A glutamate in a loop near the target's N-terminus stands out in this site, because both chains of the starting antibody Fv reach it. The target is a DUF5659 domain-containing protein from the Patescibacteria group, possibly one domain of a longer chain.

Target sequence: MKNEIQAHEGFYGTSDLALAAVISLSSPILIVDKRNPRRAEFYFRQDADLDRLVDEYWKGQLKVEPQQYFNQLRIVKARLYGEE

Starting Fv: VH: EVKLVESGGDLVKPGGSLKLSCAASGFIFSVSSMSWVRQTPDKRLEWVATIRSEDSETYYPDSVKGRFTISRDNAKNTLYLQMSSLKSEDTAMYYCARGTFDSNKLKSYWGQGTTVTVSS VL: DIELTQSPSSLTVTAGEKVTMSCKSSQSLYLEQLKVNLLTWYQQKPGQPPKLLIYWASNRASGVPDRFTGSGSGRDFTLTISSVQAEDLAVYYCQNRLSVPPTFGAGTKLELK

Predicted structure:
């Protein structure tokens, strides 16, 4: 399933729930795209701070407070399974 | 300071091949979606290809699908466009563009372009 | 594919005049989740690449003078220049940013007398 919005507008999209939870600690989830039932996408406003956070995440260098992260992961999952 | 510098444009014969490069600096290349957009001699703009940052998924319009391949080398901060089976209608200025704009600076980023001419 | 029809194809005006140009989309560019229209305007001056002018139909990019106003919604969009200056000589393009392919309009060329 193609990610039409991410390809051409000022958004960063990810289907990685852990990454979505980490980003959402500091940035709101703007769009949840569930059109592909096997792969939901979460979109955030892209800026230099988000780019740095994502880069650190992929390099395995990002650190988060565990209780805040766990709570945020529950919120992200709730957006998938229970949002209107 | 964001910079995008295209290179590799040339005069080629129909059916030929050419590889364009775009050197990027001033932003985190690996987390940015990147695109090629071309401008034909009649000044029309046409999107040519996009490569996604997360999974390197690629997208093309039907006009170039199967003939052009977008790729990236994140270690070298370089975007590529491999063109094959070139046609006269592929004659254009080819721009490298960051696929998203920077929301904090409210700007988009385009290179100056490299010219491809397909002619007998 | 979404088609964008820009009109007029060219305009010749005197400095200080108000200019209005149209971009009409074959499909709505409205994104309900964010309540914005994903229509972008670019300005391209001679010998330069396109430059972001308006995003989300009505928001000015950095450094864009307030004489530039984007408006419209759904399928119908307008770019207005309230008092044209000499440096506004350019071609103006709209672009669909809602879906792939992110198609461009054919452009409106602004010329000064």
């Amino acid at each position: 399933m193609k990610n039409e919005i991410q390809a051409h507008e000022g958004f960063y999209g990810t289907s990685d729930l852990a990454l979505a939870a980490v980003i959402s600690l500091s940035s709101p989830i703007l769009i949840v795209d569930k059109r592909n039932p096997r792969r939901a996408e979460f979109y955030f406003r892209q800026d230099a701070d988000l780019d740095r956070l994502v880069d650190e995440y992929w390099k395995g260098q990002l650190k988060v407070e565990p209780q805040q992260y766990f709570n945020q992961l529950r919120i992200v999952k709730a957006r998938l399974y229970g949002e209107e | 300071e964001v910079k995008l510098v295209e290179s590799g444009g040339d005069l080629v014969k129909p059916g030929g091949s050419l590889k364009l490069s775009c050197a990027a600096s001033g932003f985190i290349f690996s987390v940015s979606s990147m695109s090629w957009v071309r401008q034909t001699p009649d000044k029309r703009l046409e999107w040519v290809a996009t490569i996604r940052s997360e999974d390197s998924e690629t997208y093309y319009p039907d006009s170039v699908k199967g003939r052009f391949t977008i790729s990236r080398d994140n270690a070298k901060n370089t975007l590529y466009l491999q063109m094959s089976s070139l046609k006269s209608e592929d004659t254009a200025m080819y721009y490298c563009a960051r696929g998203t704009f920077d929301s904090n600076k409210l700007k988009s980023y385009w290179g100056q372009g490299t010219t491809v001419t397909v002619s007998s | 594919d979404i088609e964008l029809t820009q009109s007029p194809s060219s305009l010749t005006v005197t400095a200080g005049e108000k200019v209005t140009m149209s971009c009409k989309s074959s499909q709505s560019l409205y994104l309900e989740q964010l309540k914005v229209n994903l229509l972008t305007w670019y300005q391209q001056k001679p010998g330069q690449p396109p430059k972001l002018l308006i995003y989300w139909a009505s928001n000015r990019a950095s450094g864009v003078p307030d004489r530039f106003t984007g408006s419209g919604s759904g399928r119908d969009f307008t770019l207005t220049i309230s008092s044209v200056q000499a440096e506004d000589l350019a071609v103006y393009y709209c672009q669909n940013r809602l879906s792939v392919p992110p198609t461009f309009g054919a452009g409106t060329k602004l010329e000064l007398k």

All structures and outcomes here are computational predictions, and none has been measured in a laboratory. Numbering is sequential along each chain. Binder residues carry VH or VL, and unprefixed residues belong to the target.

At the start, CDR-L3 meets Glu9 and its neighbour His8, while CDR-H3 lies along the loop around Gln46. CDR-H1 rests on the helix bearing Asp51, CDR-H2 pairs charges with Arg39 and Glu41, and CDR-L1 covers hydrophobic strand residues. Each mutant is made from the running best, initially this Fv, and compared with it.

## Mutant 1: VH T100S

VH T100S leaves the modelled interface about level. In CDR-H3, threonine lies against Gly10 and hydrogen-bonds to Gln46. Serine lacks the methyl group but keeps a hydroxyl, and it bonds to the Gly10 backbone instead. The exchange appears even, so threonine stays.

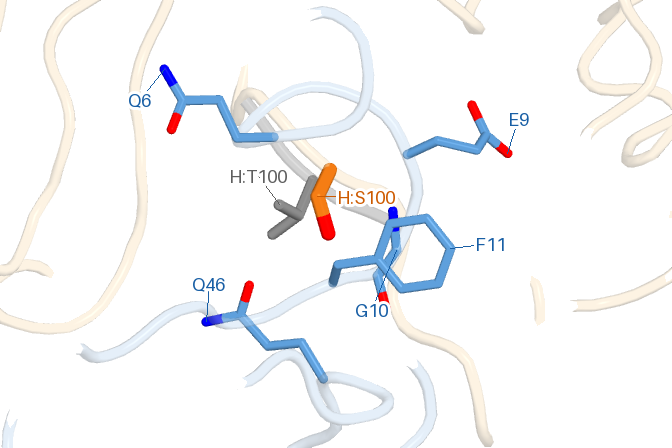
VH T100S near Gly10 and Gln46, with the old side chain gray, the new one orange and target residues blue. Each close-up shows one of several predicted models, with close polar atoms joined by dashes; the discussion ignores those that don't recur across predictions.

## Mutant 2: VL V100I

With VL V100I, the predicted effect is neutral. This CDR-L3 valine rests against Glu4, whereas the longer isoleucine only grazes it. Extra hydrocarbon seems to offer little beside a charged loop residue, and valine is kept.

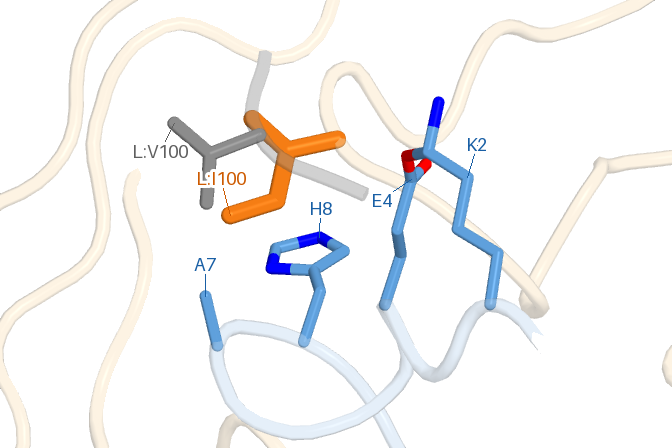
VL V100I beside Lys2, Glu4, Ala7 and His8.

## Mutant 3: VL R97S

VL R97S improves the modelled interface greatly. The CDR-L3 arginine touches His8 and Glu9, bonding to the backbone of the former and forming a salt bridge with the latter. Serine keeps only a simple contact with Glu9, and the Fv shifts.

In the new pose, VH Val31 and VH Glu54 reach Trp58, and VH Arg52 bonds to the Gly13 backbone. VH Phe101 takes over from VH Ser103 in pairing backbones with Gln46. A plausible inference is that the bulky arginine holds the Fv in a poorer orientation, at a cost its salt bridge cannot repay. This mutant becomes the running best.

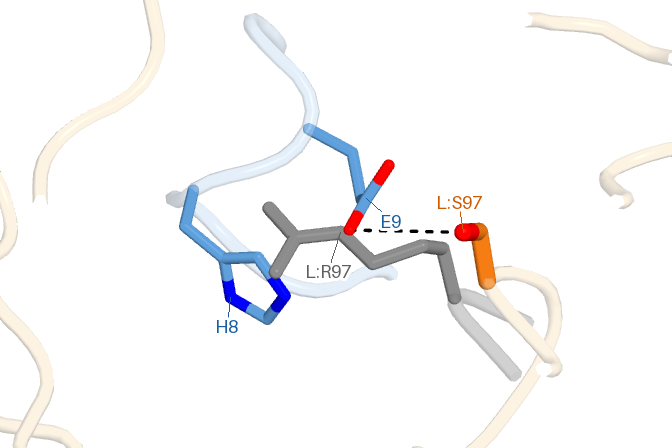
VL R97S beside His8 and Glu9.

## Mutant 4: VH S35N/R52K

Predicted binding is essentially unchanged by VH S35N/R52K. Asparagine at VH 35 makes fuller contact with His8 than serine does. Lysine at VH 52 preserves the salt bridge to Glu41 but loses the bond to Gly13, suggesting that charge is the more useful feature there. Neither mutation is adopted.

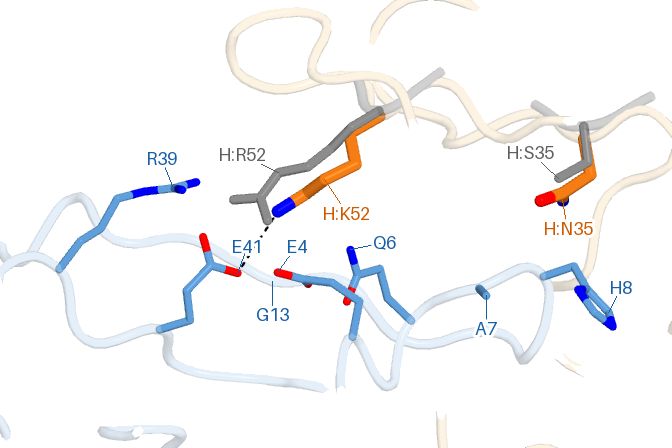
VH S35N/R52K with His8, Gly13, Arg39 and Glu41.

## Mutant 5: VH N104S

VH N104S makes the modelled interface deteriorate sharply. In the running best, this CDR-H3 asparagine hydrogen-bonds to Arg45. The shorter serine loses that bond and merely brushes Asp47 and Ala48. The pose moves, the Trp58 contacts disappear, and VH Thr100 loses its bond to the Gln46 backbone. The amide probably helps hold the loop in register, and asparagine is retained.

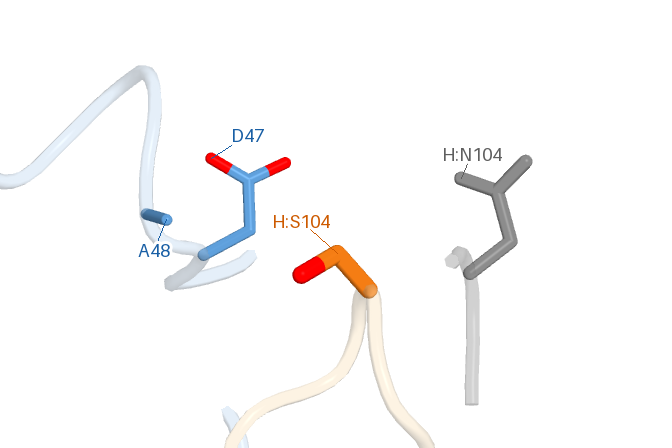
VH N104S near Asp47 and Ala48, with the old binder laid onto the new pose.

## Mutant 6: VH V31T/F101L

The double mutant VH V31T/F101L is far inferior by the score. In CDR-H1, valine fits against Asp51, Val54, Asp55 and Trp58. The more polar threonine gains a hydrogen bond to Asp51 but gives up Asp55 and Trp58. In CDR-H3, leucine keeps the phenylalanine's contact with Arg45 but trades Gly10 for Asp47.

Both positions still bond to Gln46 through the backbone, so poorer side-chain fit is the likely cause. The blame cannot be divided, and both mutations are dropped.

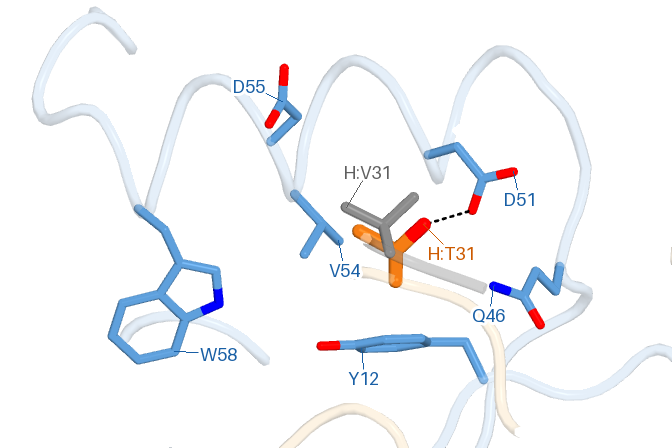
VH V31T among Gln46, Asp51, Val54, Asp55 and Trp58.

## Mutant 7: VH G99A/VL P102L

Combining VH G99A with VL P102L has no clear predicted effect. Alanine places a methyl group against Glu9, where glycine hardly meets the target. Leucine keeps the proline's contact with Gln6 and adds His8, while VH Val31 slips off Trp58. The running best stands.

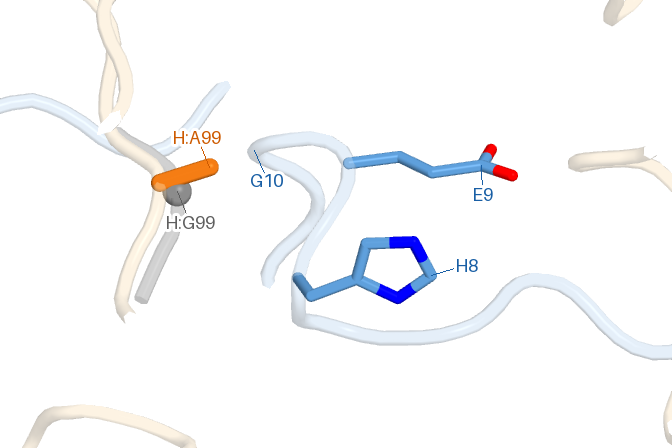
VH G99A beside His8, Glu9 and Gly10.

## Mutant 8: VH E57I/L106M

VH E57I/L106M is on a par with the running best by the score. VH 57 only skims Arg39, whether acidic or hydrophobic. Methionine at VH 106 lies against Glu9 as leucine does, so either nonpolar chain seems to serve. New bonds to His8 elsewhere bring no net benefit, and the pair is set aside.

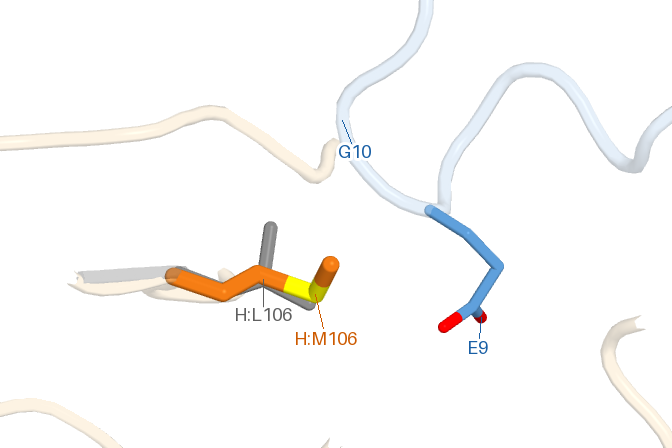
VH L106M beside Glu9 and Gly10.

## Mutant 9: VH S32N/G99A

For VH S32N/G99A, predicted binding is stronger. Serine at VH 32 scarcely reaches Asp51, but the longer asparagine hydrogen-bonds to it, an amide being a good donor for a carboxylate. Alanine again meets Glu9. Elsewhere, VL Leu31 gains Ile5, and VH Arg98 loses its salt bridge to Asp51.

The neutral result of mutant 7 points toward the asparagine, but neither mutation is tested alone. Both enter the new running best.

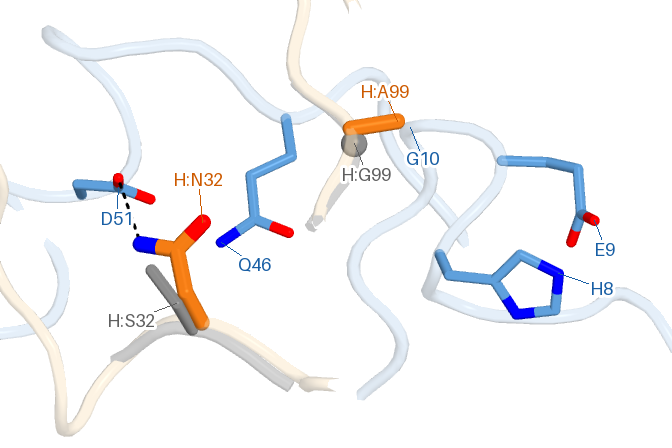
VH S32N/G99A with His8, Glu9, Gly10, Gln46 and Asp51.

## Mutant 10: VH R98L

The modelled interface holds steady with VH R98L. The arginine at the base of CDR-H3 now only grazes Asp51, and leucine is similarly marginal near His8. With VH Asn32 engaging Asp51, the charge appears dispensable, though removing it gains nothing and arginine remains.

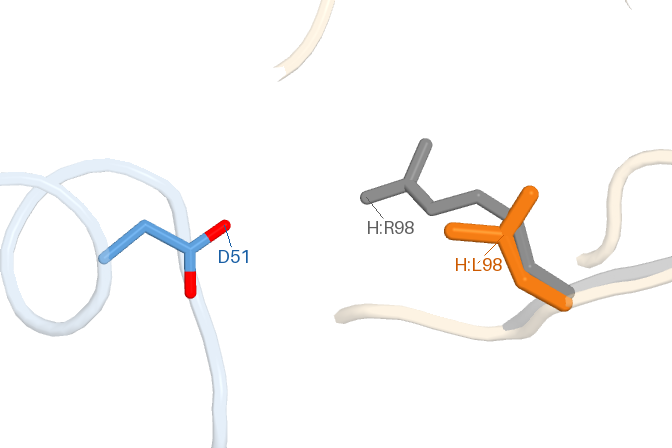
VH R98L near Asp51.

## Mutant 11: VL L98V

VL L98V makes little difference to predicted binding. This CDR-L3 leucine brushes Asn3, Glu4 and Ile5, and the smaller valine brushes only Glu4. Such a peripheral position has little packing to lose. Leucine is kept.

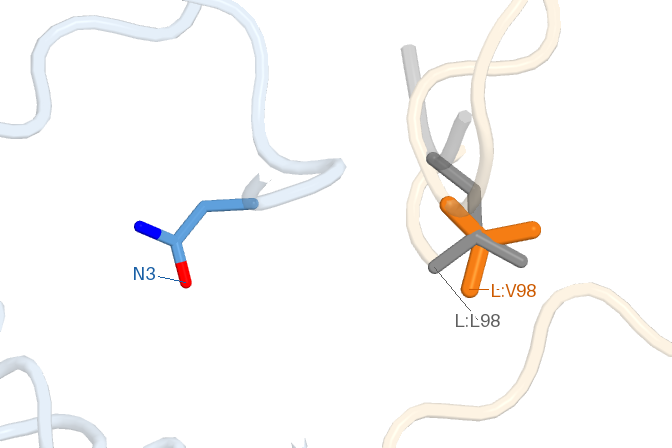
VL L98V near Asn3.

## Mutant 12: VH Y59H/VL L98R

The predicted effect of VH Y59H/VL L98R is negligible. Neither ring at VH 59 makes lasting contact with the target. Arginine at VL 98 replaces the leucine's faint contacts with a salt bridge to Glu4, but exposed ion pairs compete with water and often contribute little. Neither mutation is carried forward.

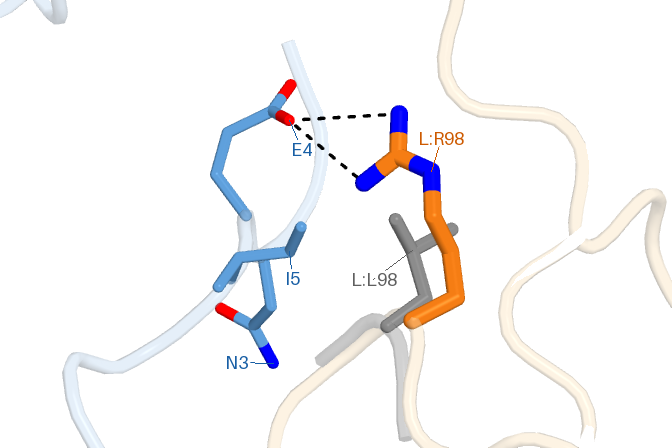
VL L98R beside Asn3, Glu4 and Ile5.

## Mutant 13: VH F101S/VL W56I

With VH F101S/VL W56I, predicted binding is weaker. Serine keeps the phenylalanine's Arg45 contact and backbone bond to Gln46 but no longer covers Gly10. In CDR-L2, tryptophan lies against Phe11, which isoleucine fails to engage. The bond from VH Asn104 to Arg45 also goes.

Broad aromatic faces probably suit these surfaces, although either mutation could account for the loss. Both rings are retained.

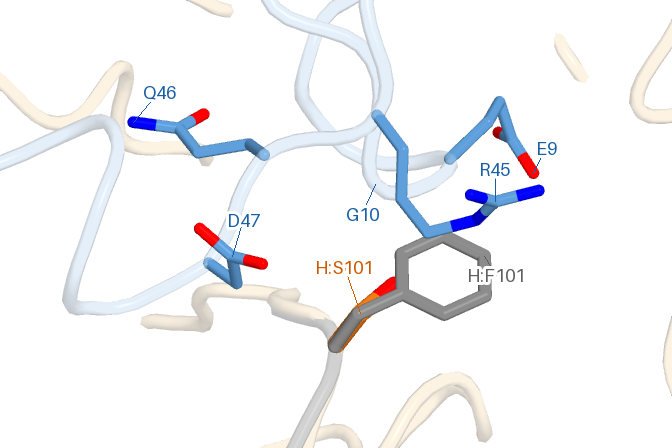
VH F101S with Gly10, Arg45, Gln46 and Asp47.

## Mutant 14: VH D55F/VL Y55F

VH D55F/VL Y55F is neither superior nor inferior by the score. The CDR-H2 aspartate pairs with Arg39 but also sits near the like-charged Glu41. Phenylalanine removes both attraction and repulsion, which may cancel, and just reaches Ser15. VL 55, in the framework, has no stable target contact with either ring. The running best is unchanged.

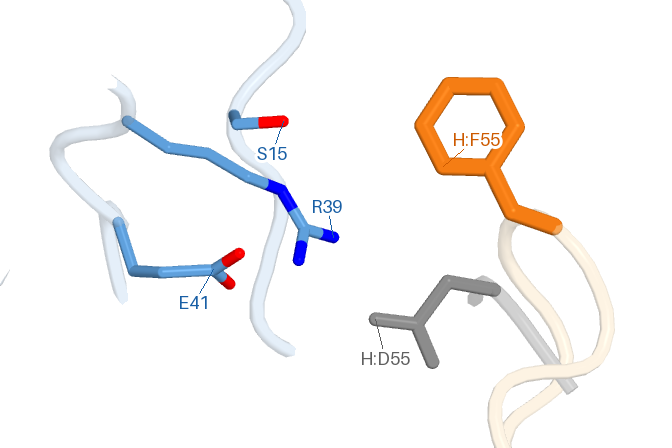
VH D55F near Ser15, Arg39 and Glu41.

## Mutant 15: VH A99R/VL L98R

The modelled interface is much the same with VH A99R/VL L98R. Arginine at VH 99 keeps the alanine's Glu9 contact and adds packing and a backbone bond at His8. Arginine at VL 98 this time only skims Ile5, so its earlier salt bridge looks unreliable. The contacts do not explain why the added bond brings no gain, and the pair is not adopted.

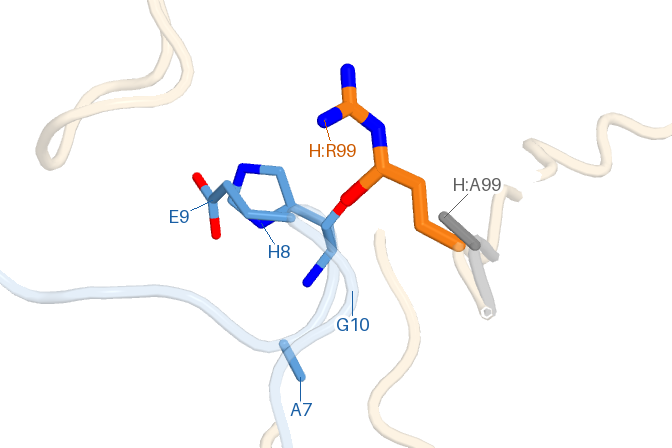
VH A99R beside Ala7, His8, Glu9 and Gly10.

## Mutant 16: VL Q27E

VL Q27E leaves predicted binding where it was. Neither glutamine nor glutamate at this CDR-L1 position holds a contact with the target, so the added charge has no partner. Glutamine stays.

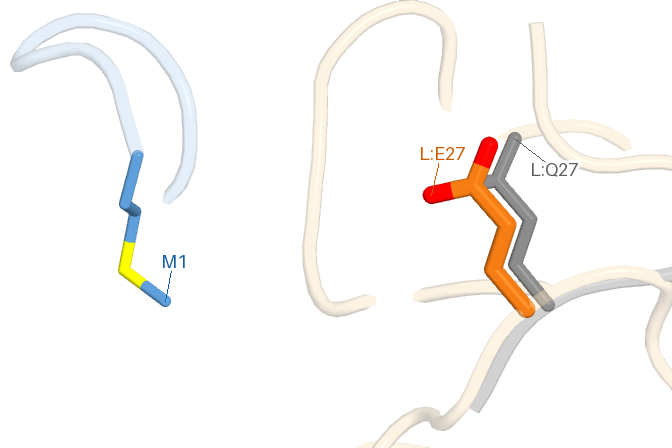
VL Q27E with Met1.

## The resulting Fv

The best design overall is mutant 9, carrying VL R97S and VH S32N/G99A. Its interface is modelled with confidence, and it is far superior to the starting Fv by the score.

Final Fv: VH: EVKLVESGGDLVKPGGSLKLSCAASGFIFSVNSMSWVRQTPDKRLEWVATIRSEDSETYYPDSVKGRFTISRDNAKNTLYLQMSSLKSEDTAMYYCARATFDSNKLKSYWGQGTTVTVSS VL: DIELTQSPSSLTVTAGEKVTMSCKSSQSLYLEQLKVNLLTWYQQKPGQPPKLLIYWASNRASGVPDRFTGSGSGRDFTLTISSVQAEDLAVYYCQNSLSVPPTFGAGTKLELK

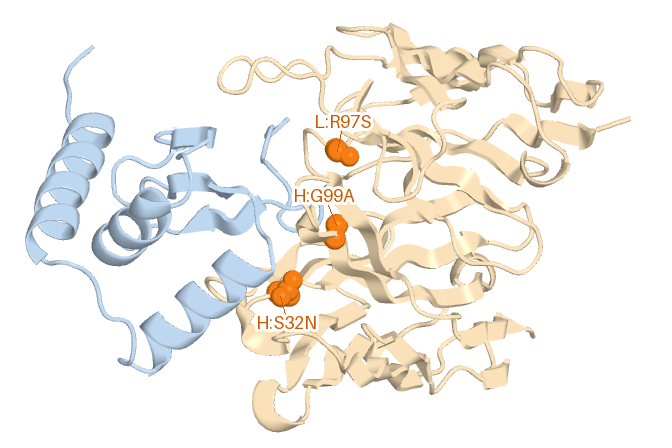
The final complex, with the target pale blue, the binder pale orange and side chains that differ from the start as orange spheres.

## What the target wants

The predictions favor a small serine at VL 97 beside Glu9 and an asparagine at VH 104 that reaches Arg45. Each is supported by a single mutation with a large effect.

Paired mutations give less direct support for the rest: valine at VH 31 against the helix, asparagine at VH 32 for Asp51 together with alanine at VH 99, and aromatic rings at VH 101 over Gly10 and Arg45 and at VL 56 against Phe11. The modelled interface also uses backbone bonds to Gln46, a positive charge at VH 52 for Glu41, and the untested VL Leu34 against Phe11 and Leu30.

The predictions argue against arginine at VL 97, shortening VH Asn104 to serine, and the paired substitutions that remove the VH Phe101 ring. Extra charge or bulk at the rim earns little. What they favor is side chains sized to let CDR-H3 and CDR-H1 settle against the Gln46 loop and the adjoining helix.